# Nanobody design review: a DUF1904 domain-containing protein from Clostridium

Target sequence: MPQIKIRGLKESEVCKISKDMVDELQTLLKCPREYFTIELIPTTLIKDGEVVAPYAFVEIGWFDRGQQTQDMVAGIVTKHVLETGHESVDIMFTAFKESSYYENGMHF

Starting nanobody (both chains numbered sequentially): EVQLVESGGGLVQPGGSLRLSCAASGGTSNTIFMGWFRQAPGKEREFVAAIIIIVGIPAYADSVKGRFTISADNSKNTAYLQMNSLKPEDTAVYYCAKQETGRRRDWGQGTLVTVSS

Backbone model:
Amino acid sequence: MPQIKIRGLKESEVCKISKDMVDELQTLLKCPREYFTIELIPTTLIKDGEVVAPYAFVEIGWFDRGQQTQDMVAGIVTKHVLETGHESVDIMFTAFKESSYYENGMHF
Amino acid sequence: EVQLVESGGGLVQPGGSLRLSCAASGGTSNTIFMGWFRQAPGKEREFVAAIIIIVGIPAYADSVKGRFTISADNSKNTAYLQMNSLKPEDTAVYYCAKQETGRRRDWGQGTLVTVSS
Repeated sequence: MPQIKIRGLKESEVCKISKDMVDELQTLLKCPREYFTIELIPTTLIKDGEVVAPYAFVEIGWFDRGQQTQDMVAGIVTKHVLETGHESVDIMFTAFKESSYYENGMHF
Repeated sequence: EVQLVESGGGLVQPGGSLRLSCAASGGTSNTIFMGWFRQAPGKEREFVAAIIIIVGIPAYADSVKGRFTISADNSKNTAYLQMNSLKPEDTAVYYCAKQETGRRRDWGQGTLVTVSS
């Protein structure tokens, strides 16, 4: 259940990369395509009392599959975000606990 | 401390080619990113091309796909940017950038590329 939350990109940029990015992630993770969700989160960034330009930041919630797989996911996402012209991207992973994730009233 | 030295910039006619080099020295950690950015007069610095080292995949900005190729020679600690079919809009100062695990990105001094007839 990879849940991808994106900040600091435009809607047009996310739409442009989403298909190819999910294709590559699906090939790596070998899970059903419907497990992938992408959300664009509108963000206003504040620094020292002023509104500043946001930076590209991606949060990935998932059931952990080990450090090597995590590094490969981060690499794929980094490639696609940089190809939109952004100078950098930060990526943070949040691992789901099976006992804390519920679908239709039943946890995993 | 990582030091980056770019070379290979110059004046070239539209449709021409240039090859940029970035020699890296120093460093204490594994490289995770190595790439090229550019800044045209009056514009913000923008991404051009990179190698995402940990997964070994290249990335290219849309404006250069099919025309530019990034490569590296690990034995020489050097990255290259082959620039073909150059256009006037490719005119910029080209900066090499490298990032090691757990450290901020390091930048070179830049090399000027001018594409003009």

All structures and outcomes described here were computed, and none was measured in an experiment.

## CDR2 and the helix around target Gly75

The first candidate, Ile52Arg in the binder's CDR2, was likely detrimental to binding relative to the starting design. Ile52 had rested against target Gly75, and with arginine the model could not place the binder reliably. Glycine leaves a bare patch on a helix that a nonpolar side chain can cover, and a long, charged one was presumably a poor substitute. The starting design remained the baseline.

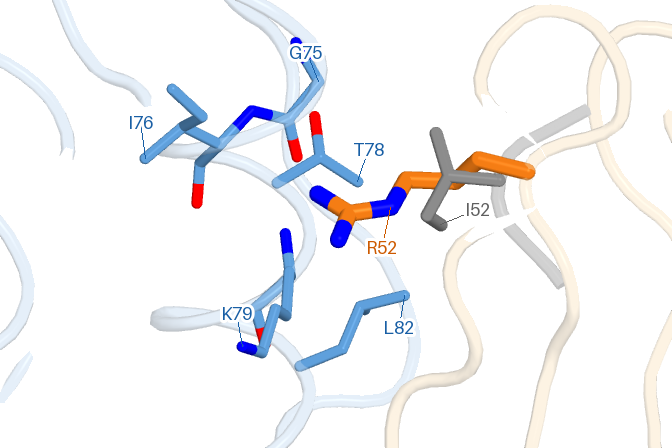
Ile52Arg laid onto the earlier pose near target Gly75, Thr78 and Lys79, with the old side chain gray, the new one orange and target residues blue. These views use one predicted model apiece and draw its polar contacts as dashes; the text goes by what most predictions agree on, which may be fewer bonds.

Pro58Arg, also in CDR2, was predicted to make binding much stronger. Both proline and arginine only grazed target Lys79 and Glu83, and no new salt bridge appeared. The contacts changed nearby: binder Val55 took over from Ile54 against target Asp71, and binder Ile57 gained contact with target Gly75. Removing proline's backbone constraint may have let the loop settle differently on the helix. This candidate became the baseline.

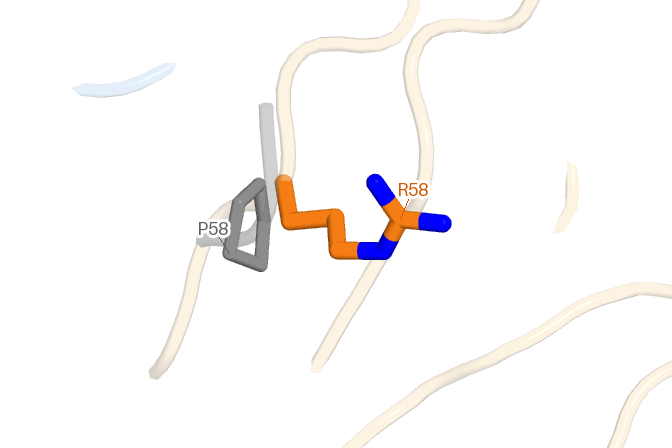
Pro58Arg, with no target residue near enough to be drawn.

Per the model, Ile52Leu probably left recognition of the target intact. In this baseline, Ile52 lay against target Gly75, Thr78 and Lys79. Leucine kept Gly75 and Thr78 but not Lys79, while binder Asp62 came close to the similarly charged target Glu83. A nonpolar side chain of the same size seemed to serve about equally well, and the baseline kept its isoleucine.

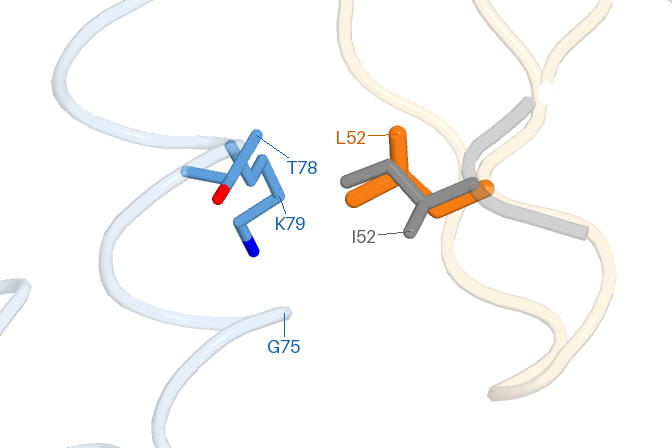
Ile52Leu beside target Gly75, Thr78 and Lys79.

## CDR1 and CDR3

Ile32Tyr in CDR1, together with Arg103Ser in CDR3, was likely beneficial for binding. Neither position held a lasting contact with the target before or after, so the contacts did not explain the gain. An effect on the binder's own loop conformations was possible, but could not be assigned to either swap. Both were carried into the baseline.

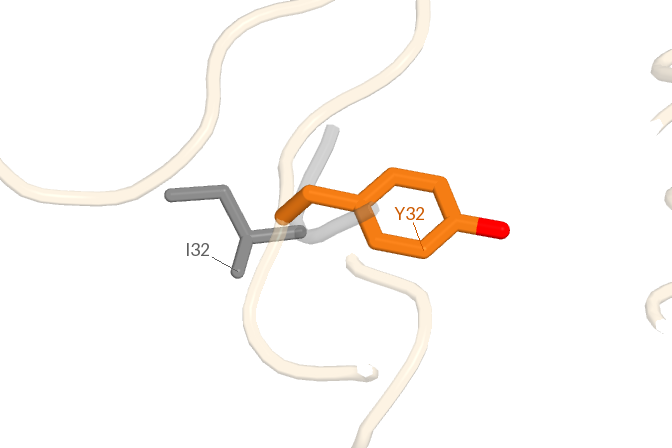
Ile32Tyr, with no target residue within drawing range.

## The helix face and the loop at target Glu87

The next candidate combined Ile52Gln with Val55His, and on this prediction would bind far more weakly. In the baseline, Ile52 covered target Gly75 and Thr78, and Val55 leaned on target Asp71 and Met72. The candidate yielded no dependable complex. Both swaps put polar groups where compact hydrocarbon side chains had met the helix, plausibly at a cost in burying them. Their separate effects were unknown, and neither was kept.

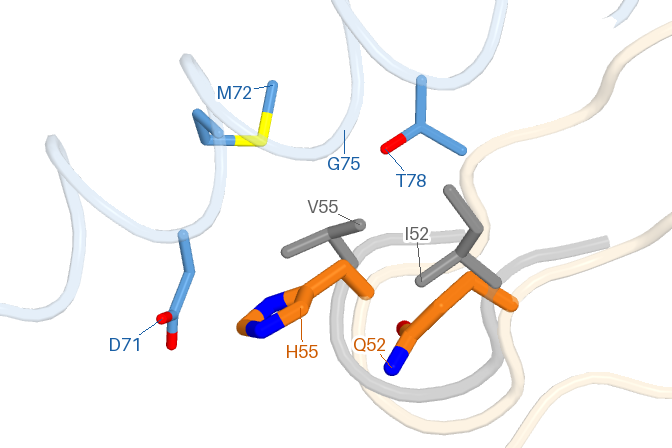
Val55His and Ile52Gln overlaid on the earlier pose, near target Asp71, Met72, Gly75 and Thr78.

Pairing Ile52Leu with Arg105Leu in CDR3 probably impaired recognition, according to the model. Leu52 preserved the contacts with target Gly75 and Thr78. Arg105, however, had donated a hydrogen bond to the backbone of target Glu87, which a leucine side chain cannot do, and Leu105 only brushed that residue. Binder Phe47 gained contact with target Glu83. Since Ile52Leu had been neutral earlier, the lost hydrogen bond was the likelier cause. The baseline stood.

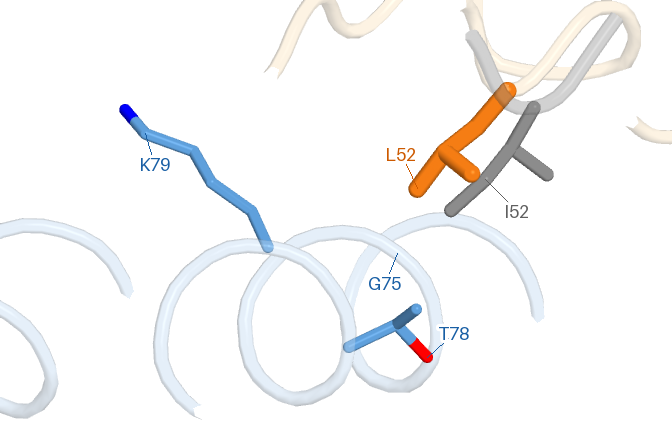
The Ile52Leu swap of this pair, against target Gly75, Thr78 and Lys79.

Arg58Pro with Ser103Arg restored two starting residues and was likely detrimental to binding. Pro58 barely reached target Glu83, and position 103 still made no regular contact. Elsewhere, binder Ile52 lost target Gly75 and Thr78, and binder Val55 lost target Asp71. The framework gained contacts: Arg45 settled against target Glu87, while Phe47 met target Glu83 and formed a backbone hydrogen bond with target Gly85.

The binder seemed to have traded part of its CDR2 grip for framework contact. That fitted the idea that position 58 influences how the loop sits, although this pair did not isolate it. Arg58 and Ser103 stayed in the baseline.

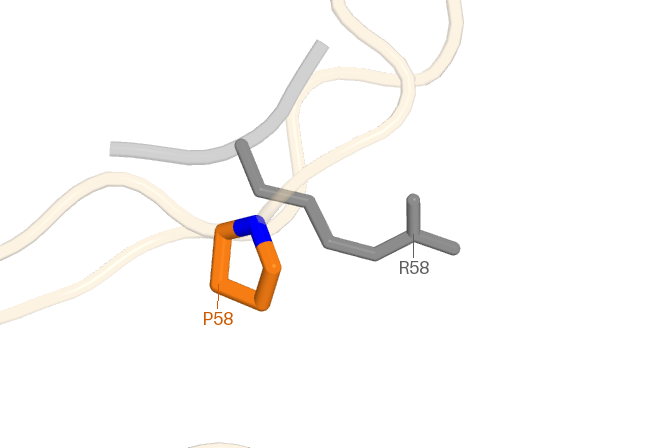
Arg58Pro, shown without target residues because none lies close enough.

Ile52Lys with Val55Ile was predicted to weaken binding sharply. The baseline's contacts, from Ile52 to target Gly75 and Thr78 and from Val55 to target Asp71 and Met72, gave way to an uncertain placement of the binder. Lysine, like arginine before it, brought a charge to a site that appeared to prefer hydrocarbon. Val55Ile was chemically milder, but its extra bulk could not be judged separately. Both swaps were dropped.

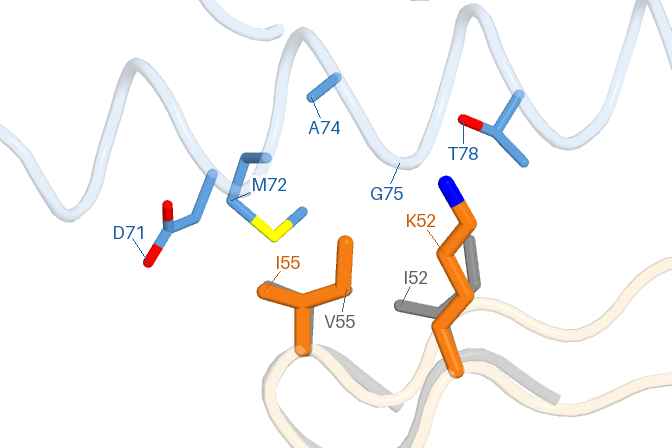
Ile52Lys and Val55Ile superimposed on the earlier pose, by target Asp71, Met72, Gly75 and Thr78.

Per the model, Ile57Leu with Arg105His probably impaired recognition severely. Ile57 had nestled among target Met72, Gly75, Ile76 and Lys79, and Arg105 had bonded to the target's Glu87 backbone. No trustworthy binding arrangement emerged after the swaps. Leucine branches farther from the backbone than isoleucine and may have fitted the helix less well, while histidine may have been too short to replace arginine's hydrogen bond. Either or both could have been responsible, and the baseline was unchanged.

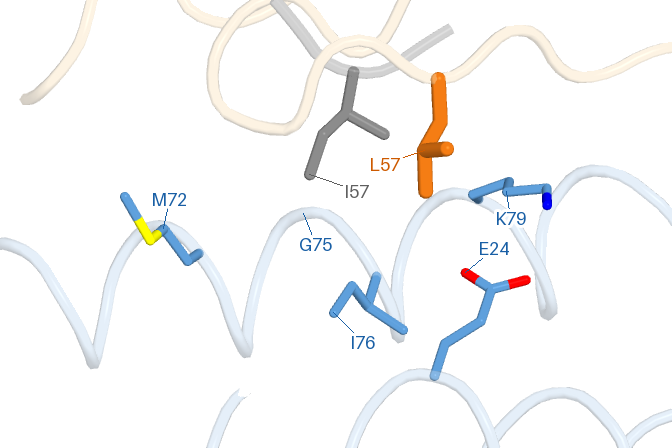
Ile57Leu among target Met72, Gly75, Ile76 and Lys79.

Ala50Trp with Ala59Glu, at either end of CDR2, was likely very detrimental to binding. Ala50 had lightly touched target Leu82, and Ala59 had sat against target Lys79 and Glu83. With both enlarged, the model found no convincing way to dock the binder. Tryptophan may have been too bulky, and glutamate, though it might have paired with Lys79, would also have brought a negative charge toward Glu83. Both alanines were retained.

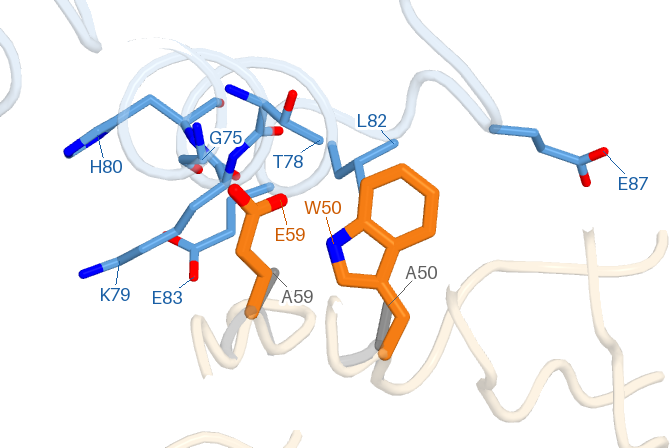
Ala59Glu and Ala50Trp placed on the earlier pose, near target Lys79, Leu82 and Glu83.

On this prediction, Ile52Thr with Arg105Lys would make binding much weaker. The swaps replaced the side chain covering target Gly75 and Thr78 and the one bonding to the target's Glu87 backbone, and the resulting complex was too uncertain to interpret. Threonine is branched like isoleucine but smaller and more polar. Lysine keeps arginine's charge but lacks its flat, hydrogen-bonding guanidinium group. Preserving those partial similarities was apparently not enough for the pair, which was set aside.

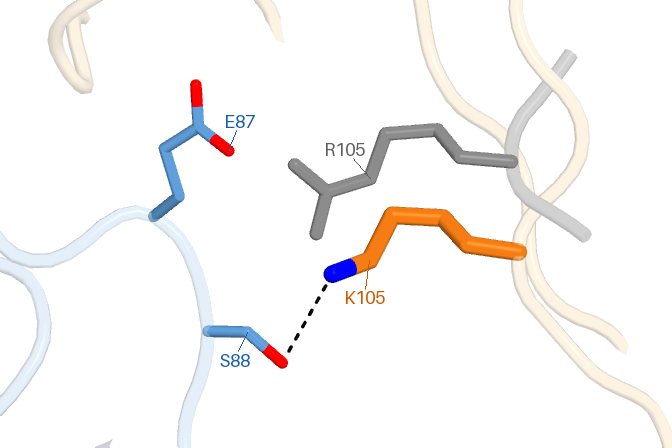
Arg105Lys next to target Glu87 and Ser88.

The model indicated that Ala50Ser with Ile57Phe probably harmed recognition greatly. Again it could not settle on a bound arrangement. Serine added a hydroxyl where Ala50 had skimmed the nonpolar target Leu82. Phenylalanine put a rigid ring where Ile57 had fitted against target Met72, Gly75, Ile76 and Lys79. A shape mismatch at position 57 would agree with the Ile57Leu candidate, but each had carried another swap. The baseline stayed as it was.

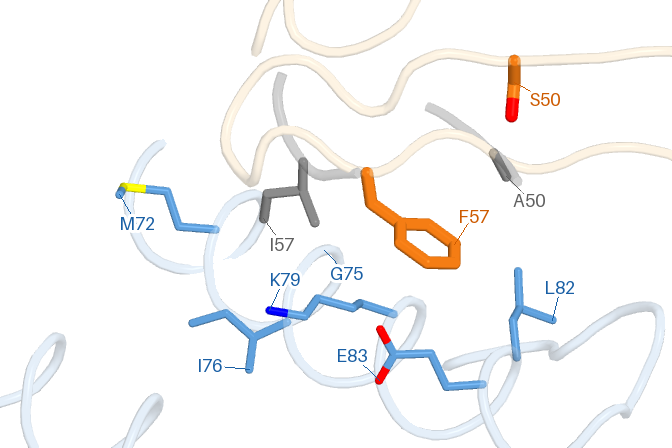
Ile57Phe and Ala50Ser, with target Met72, Gly75, Ile76, Lys79 and Leu82.

Ile52Leu combined with Thr101Arg in CDR3 was likely beneficial for binding. Leu52 covered target Gly75 and Thr78 as isoleucine had, and neither residue at position 101 engaged the target consistently. Binder Phe47 gained contact with target Glu83 and Gly85, although binder Asp62 again approached the like charge of Glu83.

The earlier neutral result for Ile52Leu hinted at a role for Arg101, but it came from a different baseline, and Thr101Arg was never tested alone. Phe47 had also gained contacts in candidates predicted to be weaker, so those did not clearly explain the improvement. Both swaps entered the baseline.

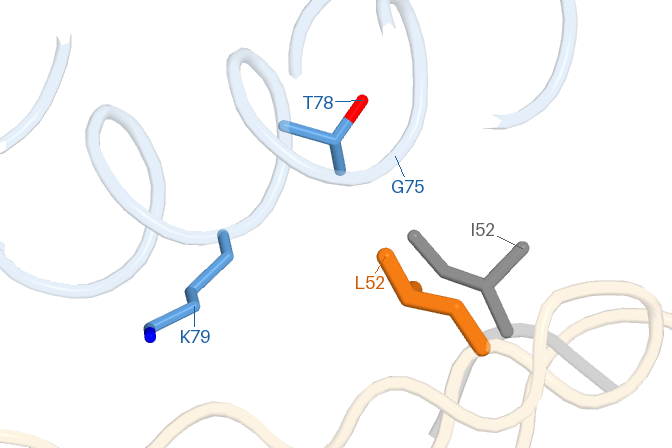
Ile52Leu as modelled in this candidate, near target Gly75, Thr78 and Lys79.

Arg58Leu with Arg105Leu was expected to make binding weaker. Leu58 stayed at the fringe of target Lys79 and Glu83, much like arginine. Leu105 lost the hydrogen bond to the target's Glu87 backbone and made no lasting contact in its place, while binder Phe33 gained contact with target Leu82. The missing bond echoed the earlier Arg105Leu candidate, though the swap at position 58 may also have contributed. Both arginines were kept.

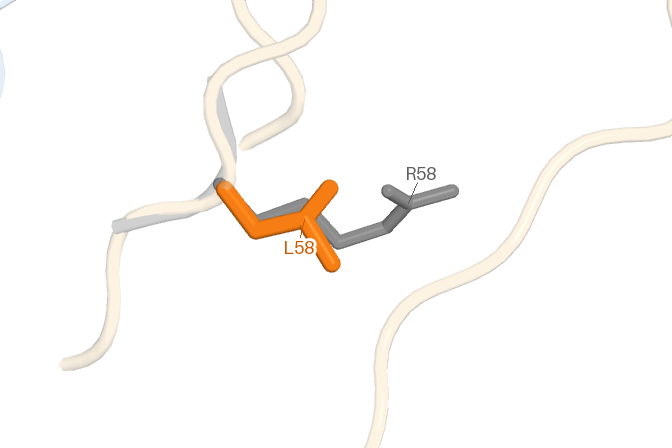
Arg58Leu, with no target residue sufficiently close to appear.

## CDR1 and CDR2 side chains

Per the model, Asn30Asp in CDR1 with Ile53Leu in CDR2 probably left recognition intact. Neither position made a sustained contact with the target in either form. The added negative charge and the altered branching were presumably tolerated because they lay off the contact surface. With no clear gain, the baseline was retained.

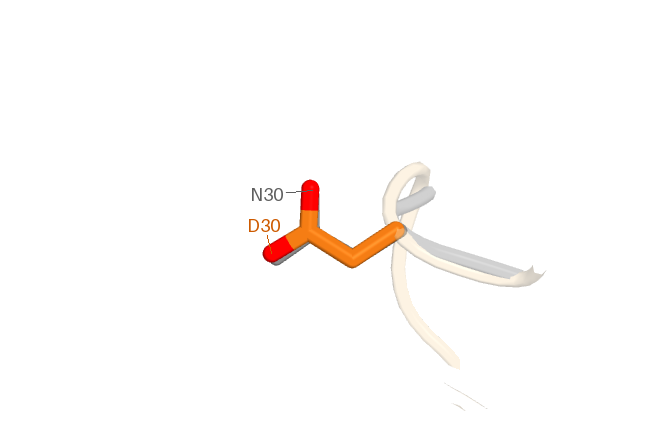
Asn30Asp, too far from the target for any of its residues to be drawn.

Ile57Val with Arg58Thr was likely detrimental to binding. Ile57 had touched target Gly75, Ile76 and Lys79, whereas the shorter valine no longer reached Ile76. Thr58, like arginine, made only glancing contact with target Lys79 and Glu83. Binder Phe47 lost target Glu83 and Gly85, and binder Asp62 moved away from Glu83. Reduced nonpolar contact was a plausible cause, but the share of each swap was unresolved. Neither was carried forward.

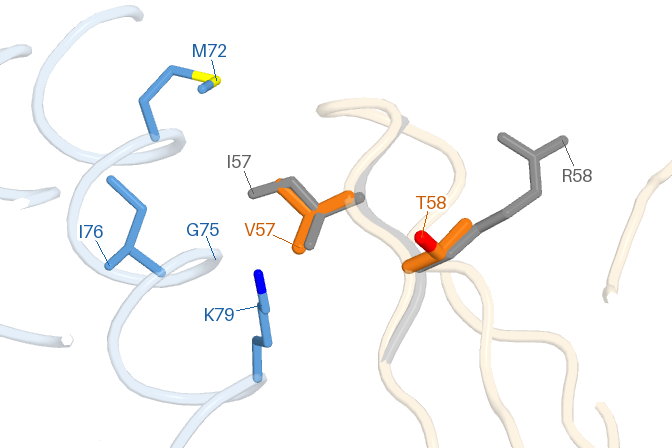
Ile57Val and Arg58Thr near target Met72, Gly75, Ile76 and Lys79.

On this prediction, Asn30Asp with Thr31Ile would leave binding essentially no different. Both CDR1 positions remained without stable target contacts. Binder Asp62 was no longer close to target Glu83, yet separating those like charges brought no evident benefit. The baseline did not change.

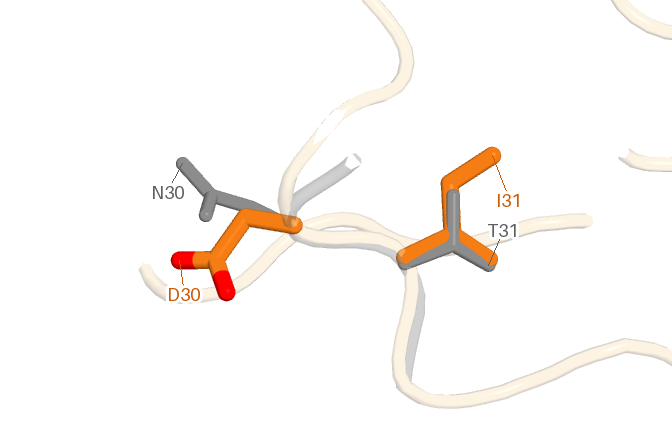
Asn30Asp and Thr31Ile, with no target residue nearby to draw.

## The resulting design

The best design was the baseline carrying Ile32Tyr, Ile52Leu, Pro58Arg, Thr101Arg and Arg103Ser. It was predicted to bind far better than the starting nanobody, with a confidently modelled interface.

Final sequence: EVQLVESGGGLVQPGGSLRLSCAASGGTSNTYFMGWFRQAPGKEREFVAAILIIVGIRAYADSVKGRFTISADNSKNTAYLQMNSLKPEDTAVYYCAKQERGSRRDWGQGTLVTVSS

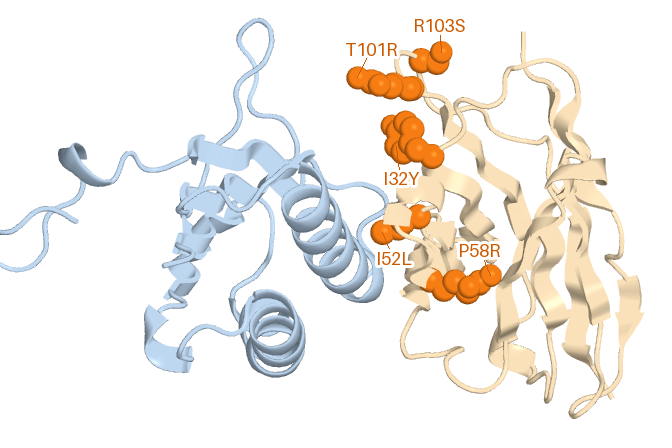
The whole final complex, with the target pale blue, the binder pale orange and side chains that differ from the start as orange spheres.

## What this target wants from a binder

The predictions favored compact, nonpolar CDR2 side chains along the target helix. Leucine or isoleucine at binder position 52 covered target Gly75 and Thr78, Val55 met target Asp71 and Met72, and Ile57 fitted against target Gly75, Ile76 and Lys79. Small alanines at binder positions 50 and 59 appeared to suit the space by target Lys79, Leu82 and Glu83. Arginine was favored at binder position 58, where replacing proline gave the largest predicted gain despite little direct contact.

Polar anchors and the framework carried the rest of the modelled interface. Binder Arg105 bonded to the backbone of target Glu87, which also formed a salt bridge with binder Arg45 and touched binder Phe37. Binder Phe47 lay over target Leu82, Glu83 and Gly85. Target Glu83 made a salt bridge with binder Lys65 and a hydrogen bond with the backbone of binder Tyr60, while target Lys16 paired with binder Asp62. These framework positions were never varied, so the case for keeping them rested on contacts alone.

The predictions argued against charged or polar residues at binder position 52, against bulk at 50 and 59 together, and against replacing Ile57, Arg58 or Arg105. Most of that evidence came from paired swaps, which left individual responsibility uncertain. Binder positions 30, 31 and 53 tolerated the swaps tried, while Tyr32, Arg101 and Ser103 belonged to favored combinations without steadily touching the target.